# Side-chain replacements in a nanobody against a diguanylate cyclase

The target is a diguanylate cyclase from Novimethylophilus kurashikiensis, possibly just one domain of the protein. The site is a largely helical surface with adjoining loops, where a nonpolar patch is bordered by glutamates and arginines.

Target sequence: MLQEDAANGRARELWAWDNSAMATIDIKQQHTLGREAAKQSAEKIAQKLKRELNADYRWQGETLKFDCPGAQGGIEVGEHEVRVAVDLSFLLRPMKGRIEREIHEYLAECLG

Starting nanobody: QVQLVESGGRLVQTGGSLRLSCAASGDTGLIDVMGWFRQAPGKEREFVAAIGTDEDGPYYADSVAGRFTISRDNAKNTVALQMNSLKPEDTAIYYCAAVAFRRRLVFKVYWGQGTQVTVSS

Co-folded model of the target and the binder:
Amino acid sequence: MLQEDAANGRARELWAWDNSAMATIDIKQQHTLGREAAKQSAEKIAQKLKRELNADYRWQGETLKFDCPGAQGGIEVGEHEVRVAVDLSFLLRPMKGRIEREIHEYLAECLG
Amino acid sequence: QVQLVESGGRLVQTGGSLRLSCAASGDTGLIDVMGWFRQAPGKEREFVAAIGTDEDGPYYADSVAGRFTISRDNAKNTVALQMNSLKPEDTAIYYCAAVAFRRRLVFKVYWGQGTQVTVSS
């Protein structure tokens, strides 16, 4: 609920998700860490996104929600798998394939 | 830092054509995506077209598909937007945008200052 302030207005115009367009990444990755260790790995990923992309994140149950310029999504952590869902702005759509591959690689490193 | 400079915006008649250009300069390195957005008075900024260096693209908004063509010269780090069959609804400030990946999953977005396109009846 930040419609009027400059941060919300600028985010909606320059960095915020384009509500009229969608490009969706939806990845499931198996792991053997168990839920608590996988949640710790997801937190480390979120901390990196906060440092590198100025992302905001929060936990909502077993799902880590994140929001950064051009992308938003979540990491749903299960006992034996994680699911990463990312909605990309149209500007990032030509990079969807690369972003998917990089997410797969990063999850393998962090969950392996 | 990357700087984007648009050119080519002007007044044209309905049904006319116009070509916009955008040049990237500075510490450009590899620019992964270049594209165009536009903003009409009183409206939200909207996507027009984008083109990458990978196998994907180009991509167009439904409102301009078939009338606009985006093209890119990777050697010069320039992108162009050929706009045909222009309509008054295409009147807007057109912004160039670029995306550069700095490292895995880390990218920066750059914006130009915009160029005005006005389509008269």

Numbering runs sequentially along each chain and follows no antibody scheme. All structures and outcomes here are computed, not measured. Each step is compared with the parent sequence, meaning the best design up to that point.

## Step 1: R104->S

In the nanobody's CDR3, R104 lies against target E102 and Y106 and forms salt bridges with target E105 and E109. There is reason to expect that R104->S makes binding much weaker.

The variant cannot be placed reliably on the target. Serine is short and neutral, so it probably gives up both the packing and the charge pairing along this acidic helix.

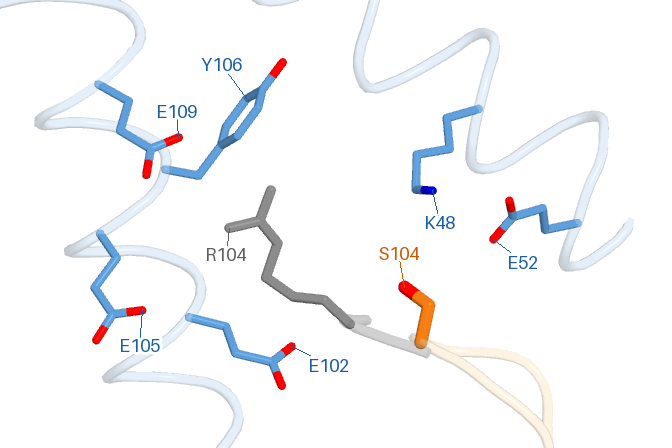
R104->S near target E102, E105, Y106 and E109, with the old side chain in gray, the new one in orange and target residues in blue. Dashes in these pictures mark polar contacts in a single prediction; the description keeps to bonds found in a majority of the models.

## Step 2: V99->E

V99, also in CDR3, rests on target L91 and L92. With V99->E, the nanobody is predicted to bind far more weakly than the parent sequence.

No dependable binding geometry emerges. The likely problem is the cost of stripping water from a carboxylate and setting it against leucines.

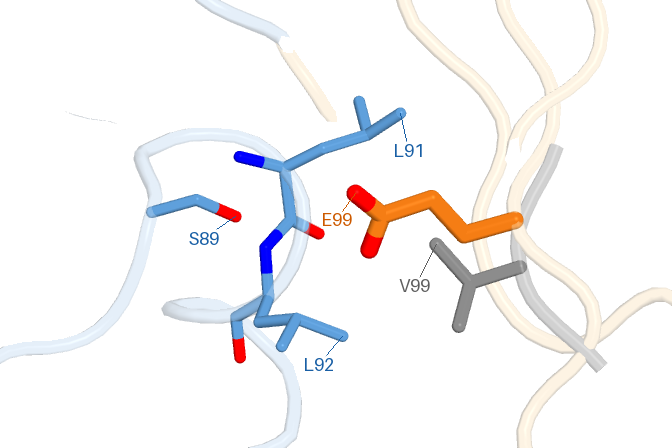
V99->E beside target S89, L91 and L92.

## Step 3: L105->N + V109->A

In CDR3, L105 contacts target E102, I103 and Y106 and makes a backbone hydrogen bond to E102, while V109 grazes target L91. The interaction made by the double variant is predicted to lose a great deal of strength.

Its position on the target is uncertain. Both replacements remove nonpolar surface, and although L105 has more contact to lose, their effects cannot be separated.

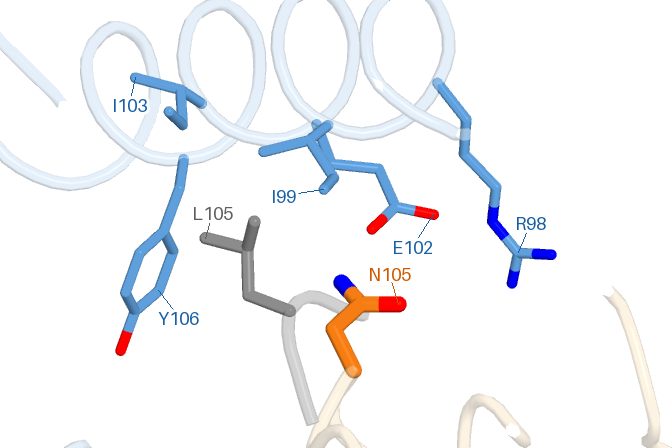
L105->N near target I99, E102, I103 and Y106, with the variant laid onto the earlier design's pose.

## Step 4: R104->T

Threonine takes the place of the arginine that pairs with target E105 and E109. We can expect R104->T to weaken binding greatly.

T104 only brushes target E102, and the nanobody shifts. Its V109 settles against target L91, but its L105 loses the hydrogen bond and the contacts with target I103 and Y106. The arginine may therefore help hold its neighbor in place.

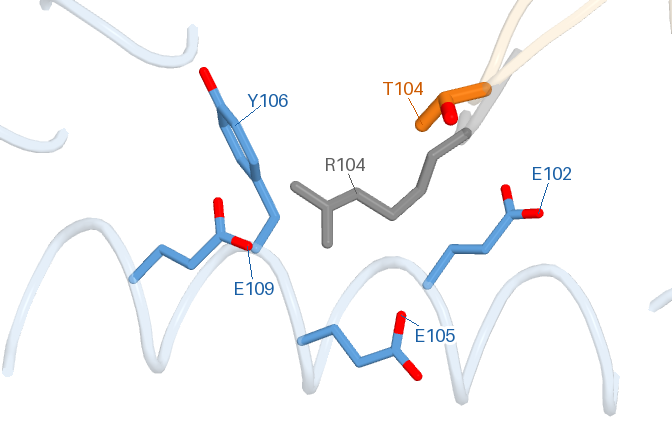
R104->T with target E102, E105, Y106 and E109.

## Step 5: A97->V + R104->H

A97 in CDR3 touches target L91, and R104 lies along the target's acidic helix. This pair of replacements is predicted to bind more weakly than the parent sequence.

V97 keeps the L91 contact, whereas H104 scarcely reaches target K48 and E102. The pose moves, and nanobody L105 leaves target Y106. Losing the salt bridges is a plausible cause, since histidine is shorter and mostly neutral, but the valine's share is unknown.

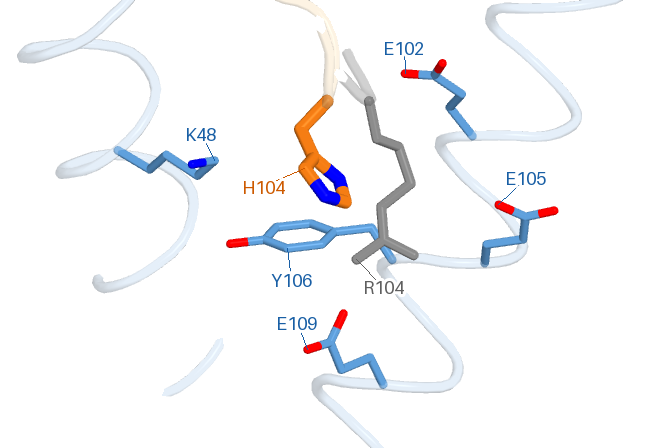
R104->H among target K48, E102, E105, Y106 and E109.

## Step 6: R103->G

R103 in CDR3 forms a salt bridge with target E52. The modelled interaction of the R103->G variant gains strength, and it becomes the parent sequence.

G103 lightly touches target R98 and E102. As the nanobody repositions, its A50 meets target L91 and P94, and its framework R45 meets target W17. Glycine may let the loop seat more comfortably, which would outweigh a salt bridge that could be largely exposed to water.

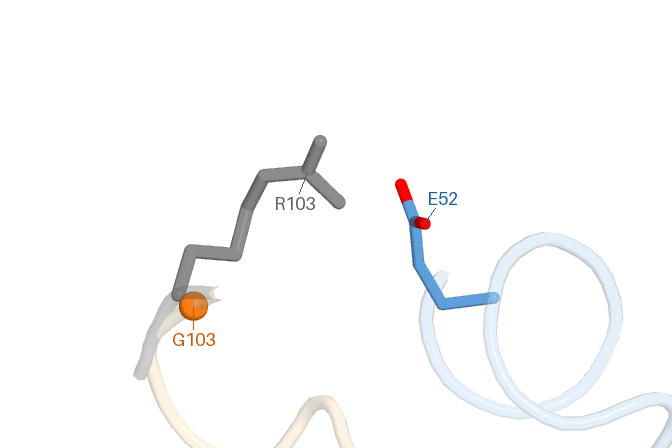
R103->G beside target E52.

## Step 7: I51->L + A97->R

I51 in CDR2 has marginal contact with target P94, and A97 sits against target L91. There is reason to expect that these replacements together make binding much weaker.

The complex has no trustworthy pose. A long, charged arginine facing L91 is the more obvious suspect, though the leucine is not tested separately.

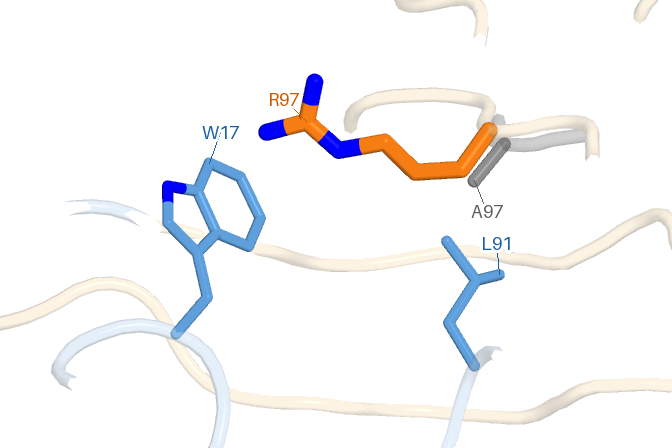
A97->R near target W17 and L91.

## Step 8: D32->A

D32 in CDR1 lies against target M95 and forms a salt bridge with target R98. The D32->A nanobody is predicted to bind more weakly than the parent sequence.

Alanine still touches M95 but cannot pair with R98. In the shifted pose, nanobody D56 and V99 gain contacts, while A50 loses target P94 and F101 loses target I99. The aspartate may help position this edge of the interface.

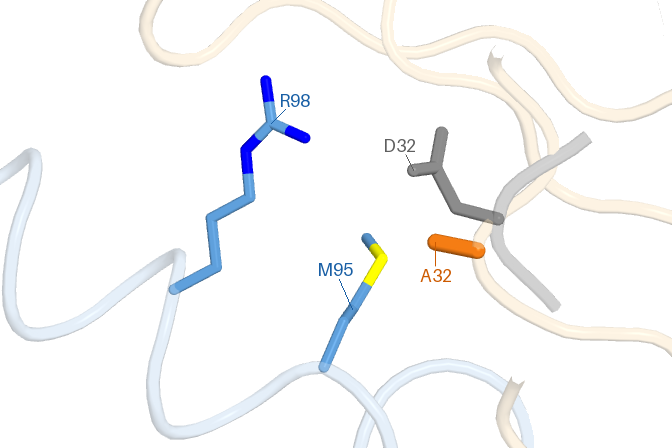
D32->A with target M95 and R98.

## Step 9: F107->N

F107 in CDR3 nestles against target L53 and L92. In the prediction, the F107->N interaction loses much of its strength.

The variant finds no convincing placement. A small polar amide is presumably a poor substitute for an aromatic ring between leucines.

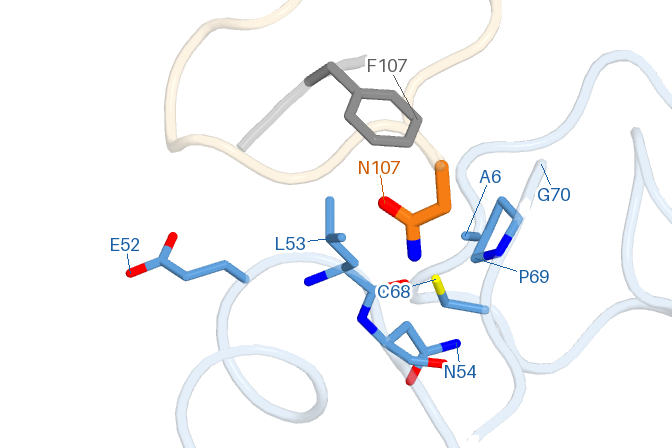
F107->N near target E52, L53, C68 and P69, with the variant laid onto the earlier design's pose.

## Step 10: R104->L

Here leucine replaces the arginine that contacts target E102 and Y106 and pairs with E105 and E109. Binding is expected to become much weaker with R104->L.

The pose changes, with L104 against target K48 and making a backbone hydrogen bond to target E102. Nanobody L105 loses its own bond to E102, and V99 leaves target L92. Serine, threonine, histidine and leucine all lack arginine's combination of reach and positive charge, which seems to be what this position needs.

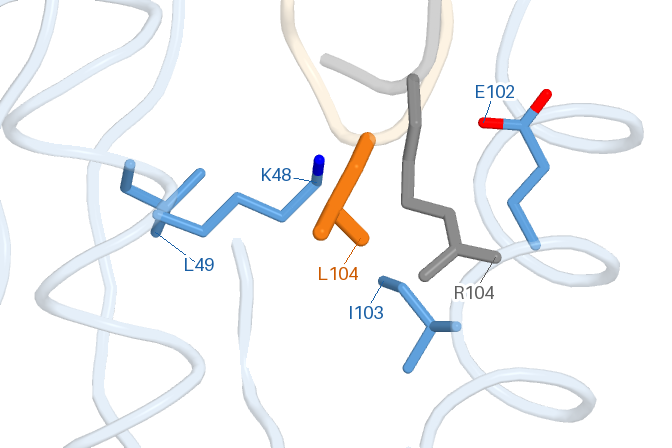
R104->L near target K48, L49, E102 and I103, with the old binder laid onto the new pose.

## Step 11: V106->Y

V106 in CDR3 leans on target E52. With V106->Y, predicted binding is weaker than that of the parent sequence.

The tyrosine reaches target L53 as well, and nanobody R104 gains a salt bridge with target E102. However, nanobody L105 loses its hydrogen bond, and R45 and W111 leave target W17. The larger ring may disturb the loop more than its added contact repays.

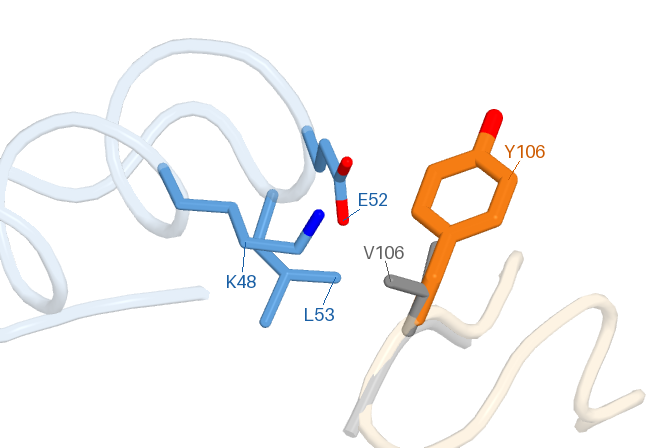
V106->Y beside target K48, E52 and L53.

## Step 12: D56->G + V109->I

D56 in CDR2 skims target R93 and P94, and V109 skims target L91. The interaction made by this variant is predicted to keep about the same strength, so the parent sequence stays.

G56 remains just within reach of P94, while I109 makes fuller contact with target P69 and L91. The pose shifts and the contacts with target W17 disappear. The replacements could each be neutral, or they could cancel.

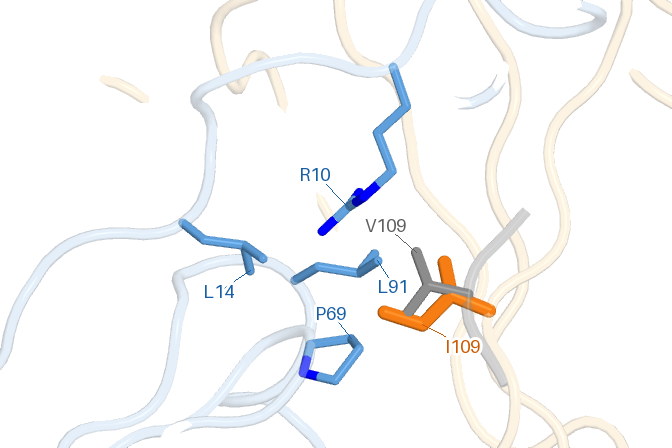
V109->I with target R10, L14, P69 and L91.

## Step 13: D32->F

Phenylalanine replaces the aspartate that touches target M95 and pairs with target R98. There is reason to expect that D32->F makes binding weaker.

The ring lies against both residues but offers no charge. The nanobody moves, bringing its V99 and F107 to target M95 while its A50 loses target P94 and its L105 loses target I103. Extra nonpolar surface apparently does not substitute for the aspartate's fit.

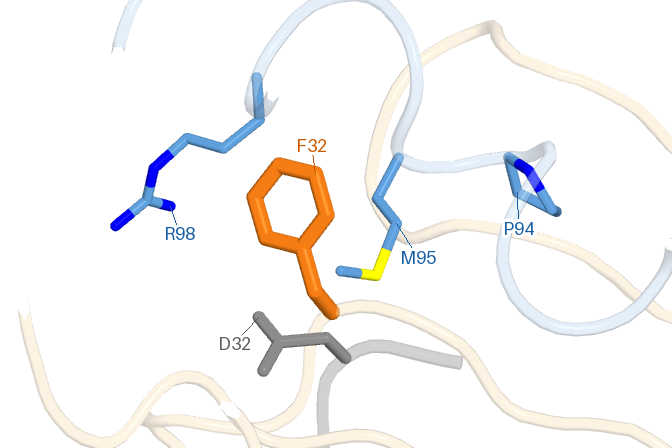
D32->F near target P94, M95 and R98.

## Step 14: D32->E

This replacement lengthens the same acidic side chain, the partner of target M95 and R98, by one methylene. The D32->E nanobody is predicted to bind more weakly than the parent sequence.

Glutamate keeps both the M95 contact and the salt bridge, although nanobody R45 and W111 leave target W17. The local contacts do not explain the loss. Taken with alanine and phenylalanine, it suggests that aspartate's geometry matters and that charge alone is insufficient.

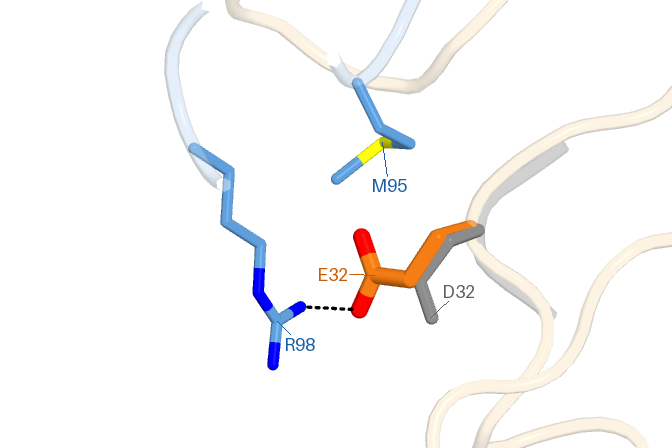
D32->E with target M95 and R98.

## Step 15: V33->K + V99->Y

V33 in CDR1 contacts target L91, P94 and M95, next to where V99 meets target L91 and L92. The modelled interaction of this variant loses a great deal of strength.

K33 retains only M95. Y99 hydrogen-bonds to the L91 backbone and touches L92, P94 and M95, but the interface rearranges, with nanobody F47 losing target F90 and A50 losing target L91. Charge, bulk or both may be unwelcome over this nonpolar patch.

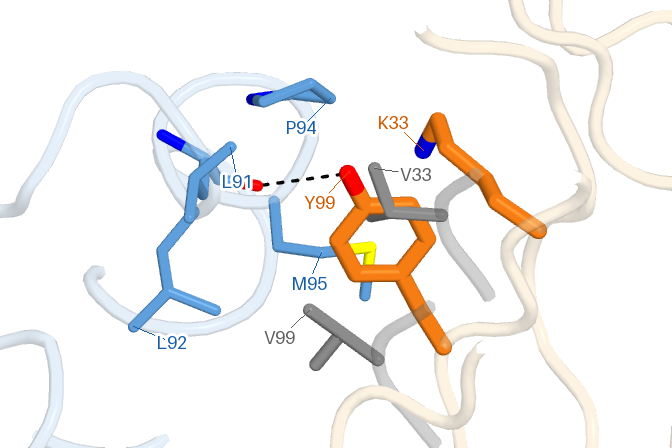
V33->K + V99->Y against target L91, L92, P94 and M95.

## Step 16: F107->W

The phenylalanine being replaced sits against target L53 and L92. We can expect F107->W to make binding stronger, and the variant becomes the parent sequence.

Tryptophan keeps both leucines, extends to target I99 and hydrogen-bonds to the backbone of target P69. The indole probably fills the space better while supplying a donor that phenylalanine lacks. Nanobody A50 loses target L91, and the contacts with target W17 also go, which suggests that those are dispensable.

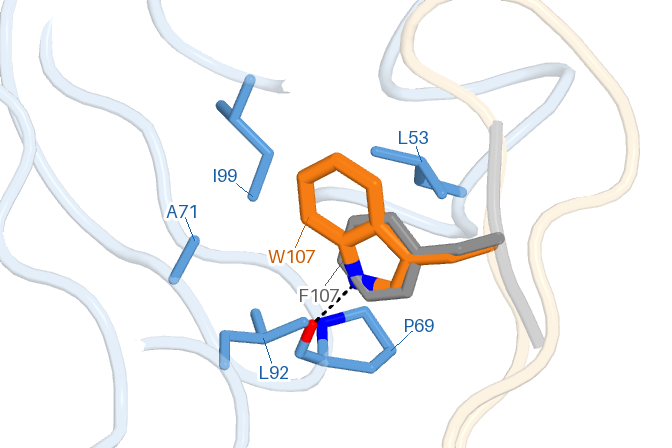
F107->W among target L53, P69, A71, L92 and I99.

## Step 17: F101->I + V109->I

F101 in CDR3 covers target M95, R98 and I99, while V109 is at the fringe of target P69 and L91. This nanobody is predicted to bind more strongly than the parent sequence, and both replacements are carried forward.

I101 keeps M95 and R98 but gives up I99, and I109 sits firmly against P69 and L91. Nanobody V99 and W107 now reach target M95. Closer nonpolar packing is a reasonable explanation, but neither replacement is tested alone, so the credit belongs to the pair.

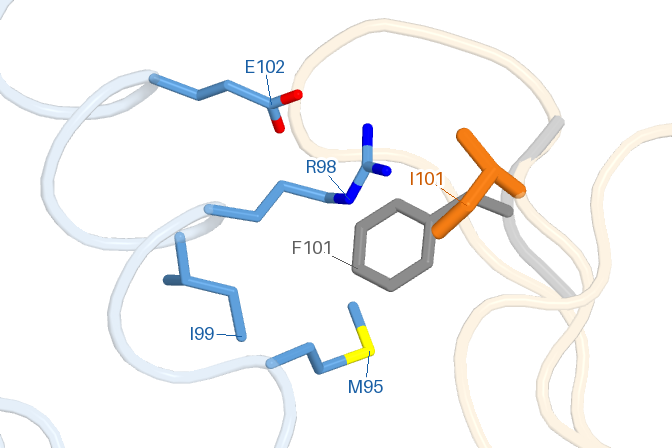
F101->I near target M95, R98, I99 and E102.

## Step 18: V99->D

Nanobody V99 now contacts target L91, L92 and M95. The interaction made by the V99->D variant is predicted to be far weaker.

D99 stays by the leucines but loses M95. The pose shifts, separating nanobody Y59 from target R93, R104 from target E102 and W107 from target M95. As with glutamate, burying a negative charge here is the likely cost.

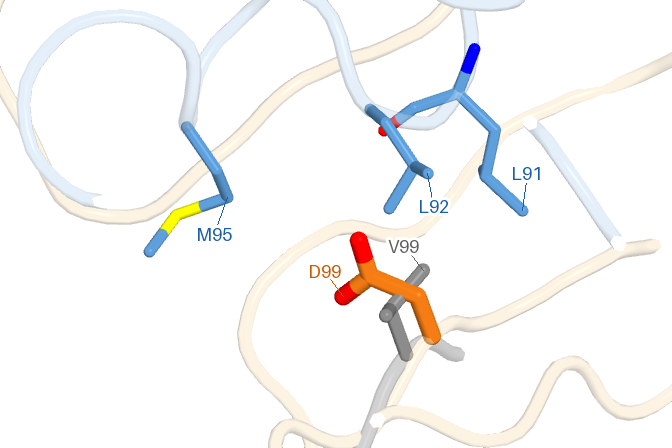
V99->D with target L91, L92 and M95.

## Step 19: D56->E

In the current parent sequence, D56 of CDR2 rests against target P94. There is reason to expect that D56->E leaves binding about the same, and it is not carried forward.

E56 makes only glancing contact with target R93, P94 and K96 and forms no salt bridge. The position seems peripheral enough to tolerate the extra length.

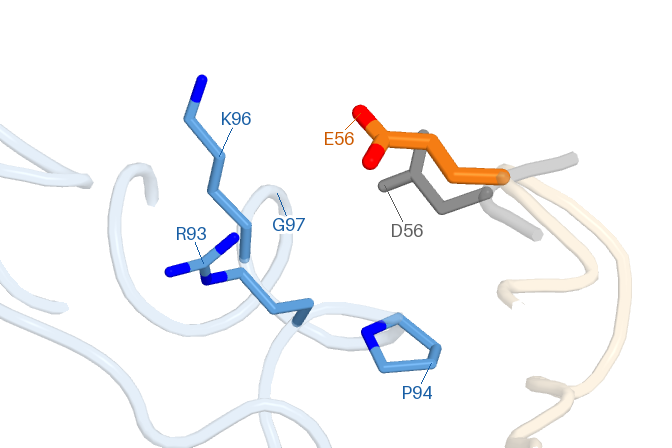
D56->E near target R93, P94, K96 and G97.

## The resulting design

The best design carries F101->I + R103->G + F107->W + V109->I, all in CDR3. It is predicted to bind far more strongly than the starting nanobody, and its interface is modelled with confidence.

Final sequence: QVQLVESGGRLVQTGGSLRLSCAASGDTGLIDVMGWFRQAPGKEREFVAAIGTDEDGPYYADSVAGRFTISRDNAKNTVALQMNSLKPEDTAIYYCAAVAIRGRLVWKIYWGQGTQVTVSS

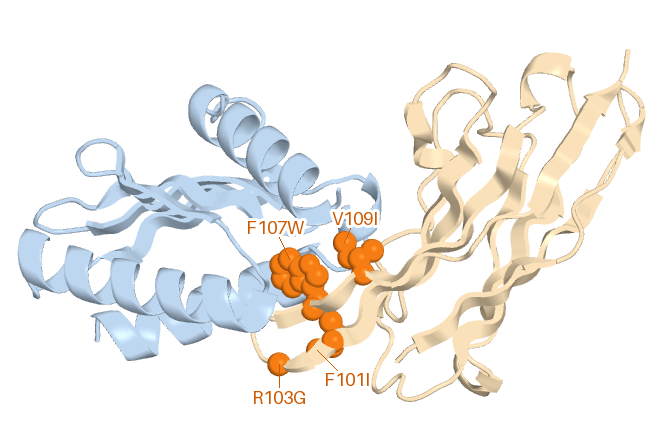
The whole final complex, with the target in pale blue, the nanobody in pale orange and side chains that differ from the start as orange spheres.

## What this target wants

The predictions favor a close, nonpolar cover over target F90, L91, L92, P94 and M95. The nanobody supplies it through compact residues at V33, A50, A97 and V99, helped by framework F37 and F47. They favor a large aromatic at nanobody position 107, with tryptophan the best tried, reaching target L53, L92 and I99 and the P69 backbone. Isoleucines at nanobody positions 101 and 109 are favored as a pair, and L105 provides nonpolar contact with target I103 and Y106.

At the rim, the predictions favor arginine at nanobody position 104, facing target E102, Y106 and E109, and specifically aspartate at position 32, facing target R98. Not every salt bridge is worth keeping, since glycine is preferred to arginine at nanobody position 103. Nanobody position 56 appears tolerant.

The replacements to avoid in the nanobody are acids at 99, a small polar residue at 107, tyrosine at 106 and any of those tried at 32 or 104. Positive charge at 33 or 97, tyrosine at 99 and asparagine at 105 are also suspect, although each appears only alongside another replacement.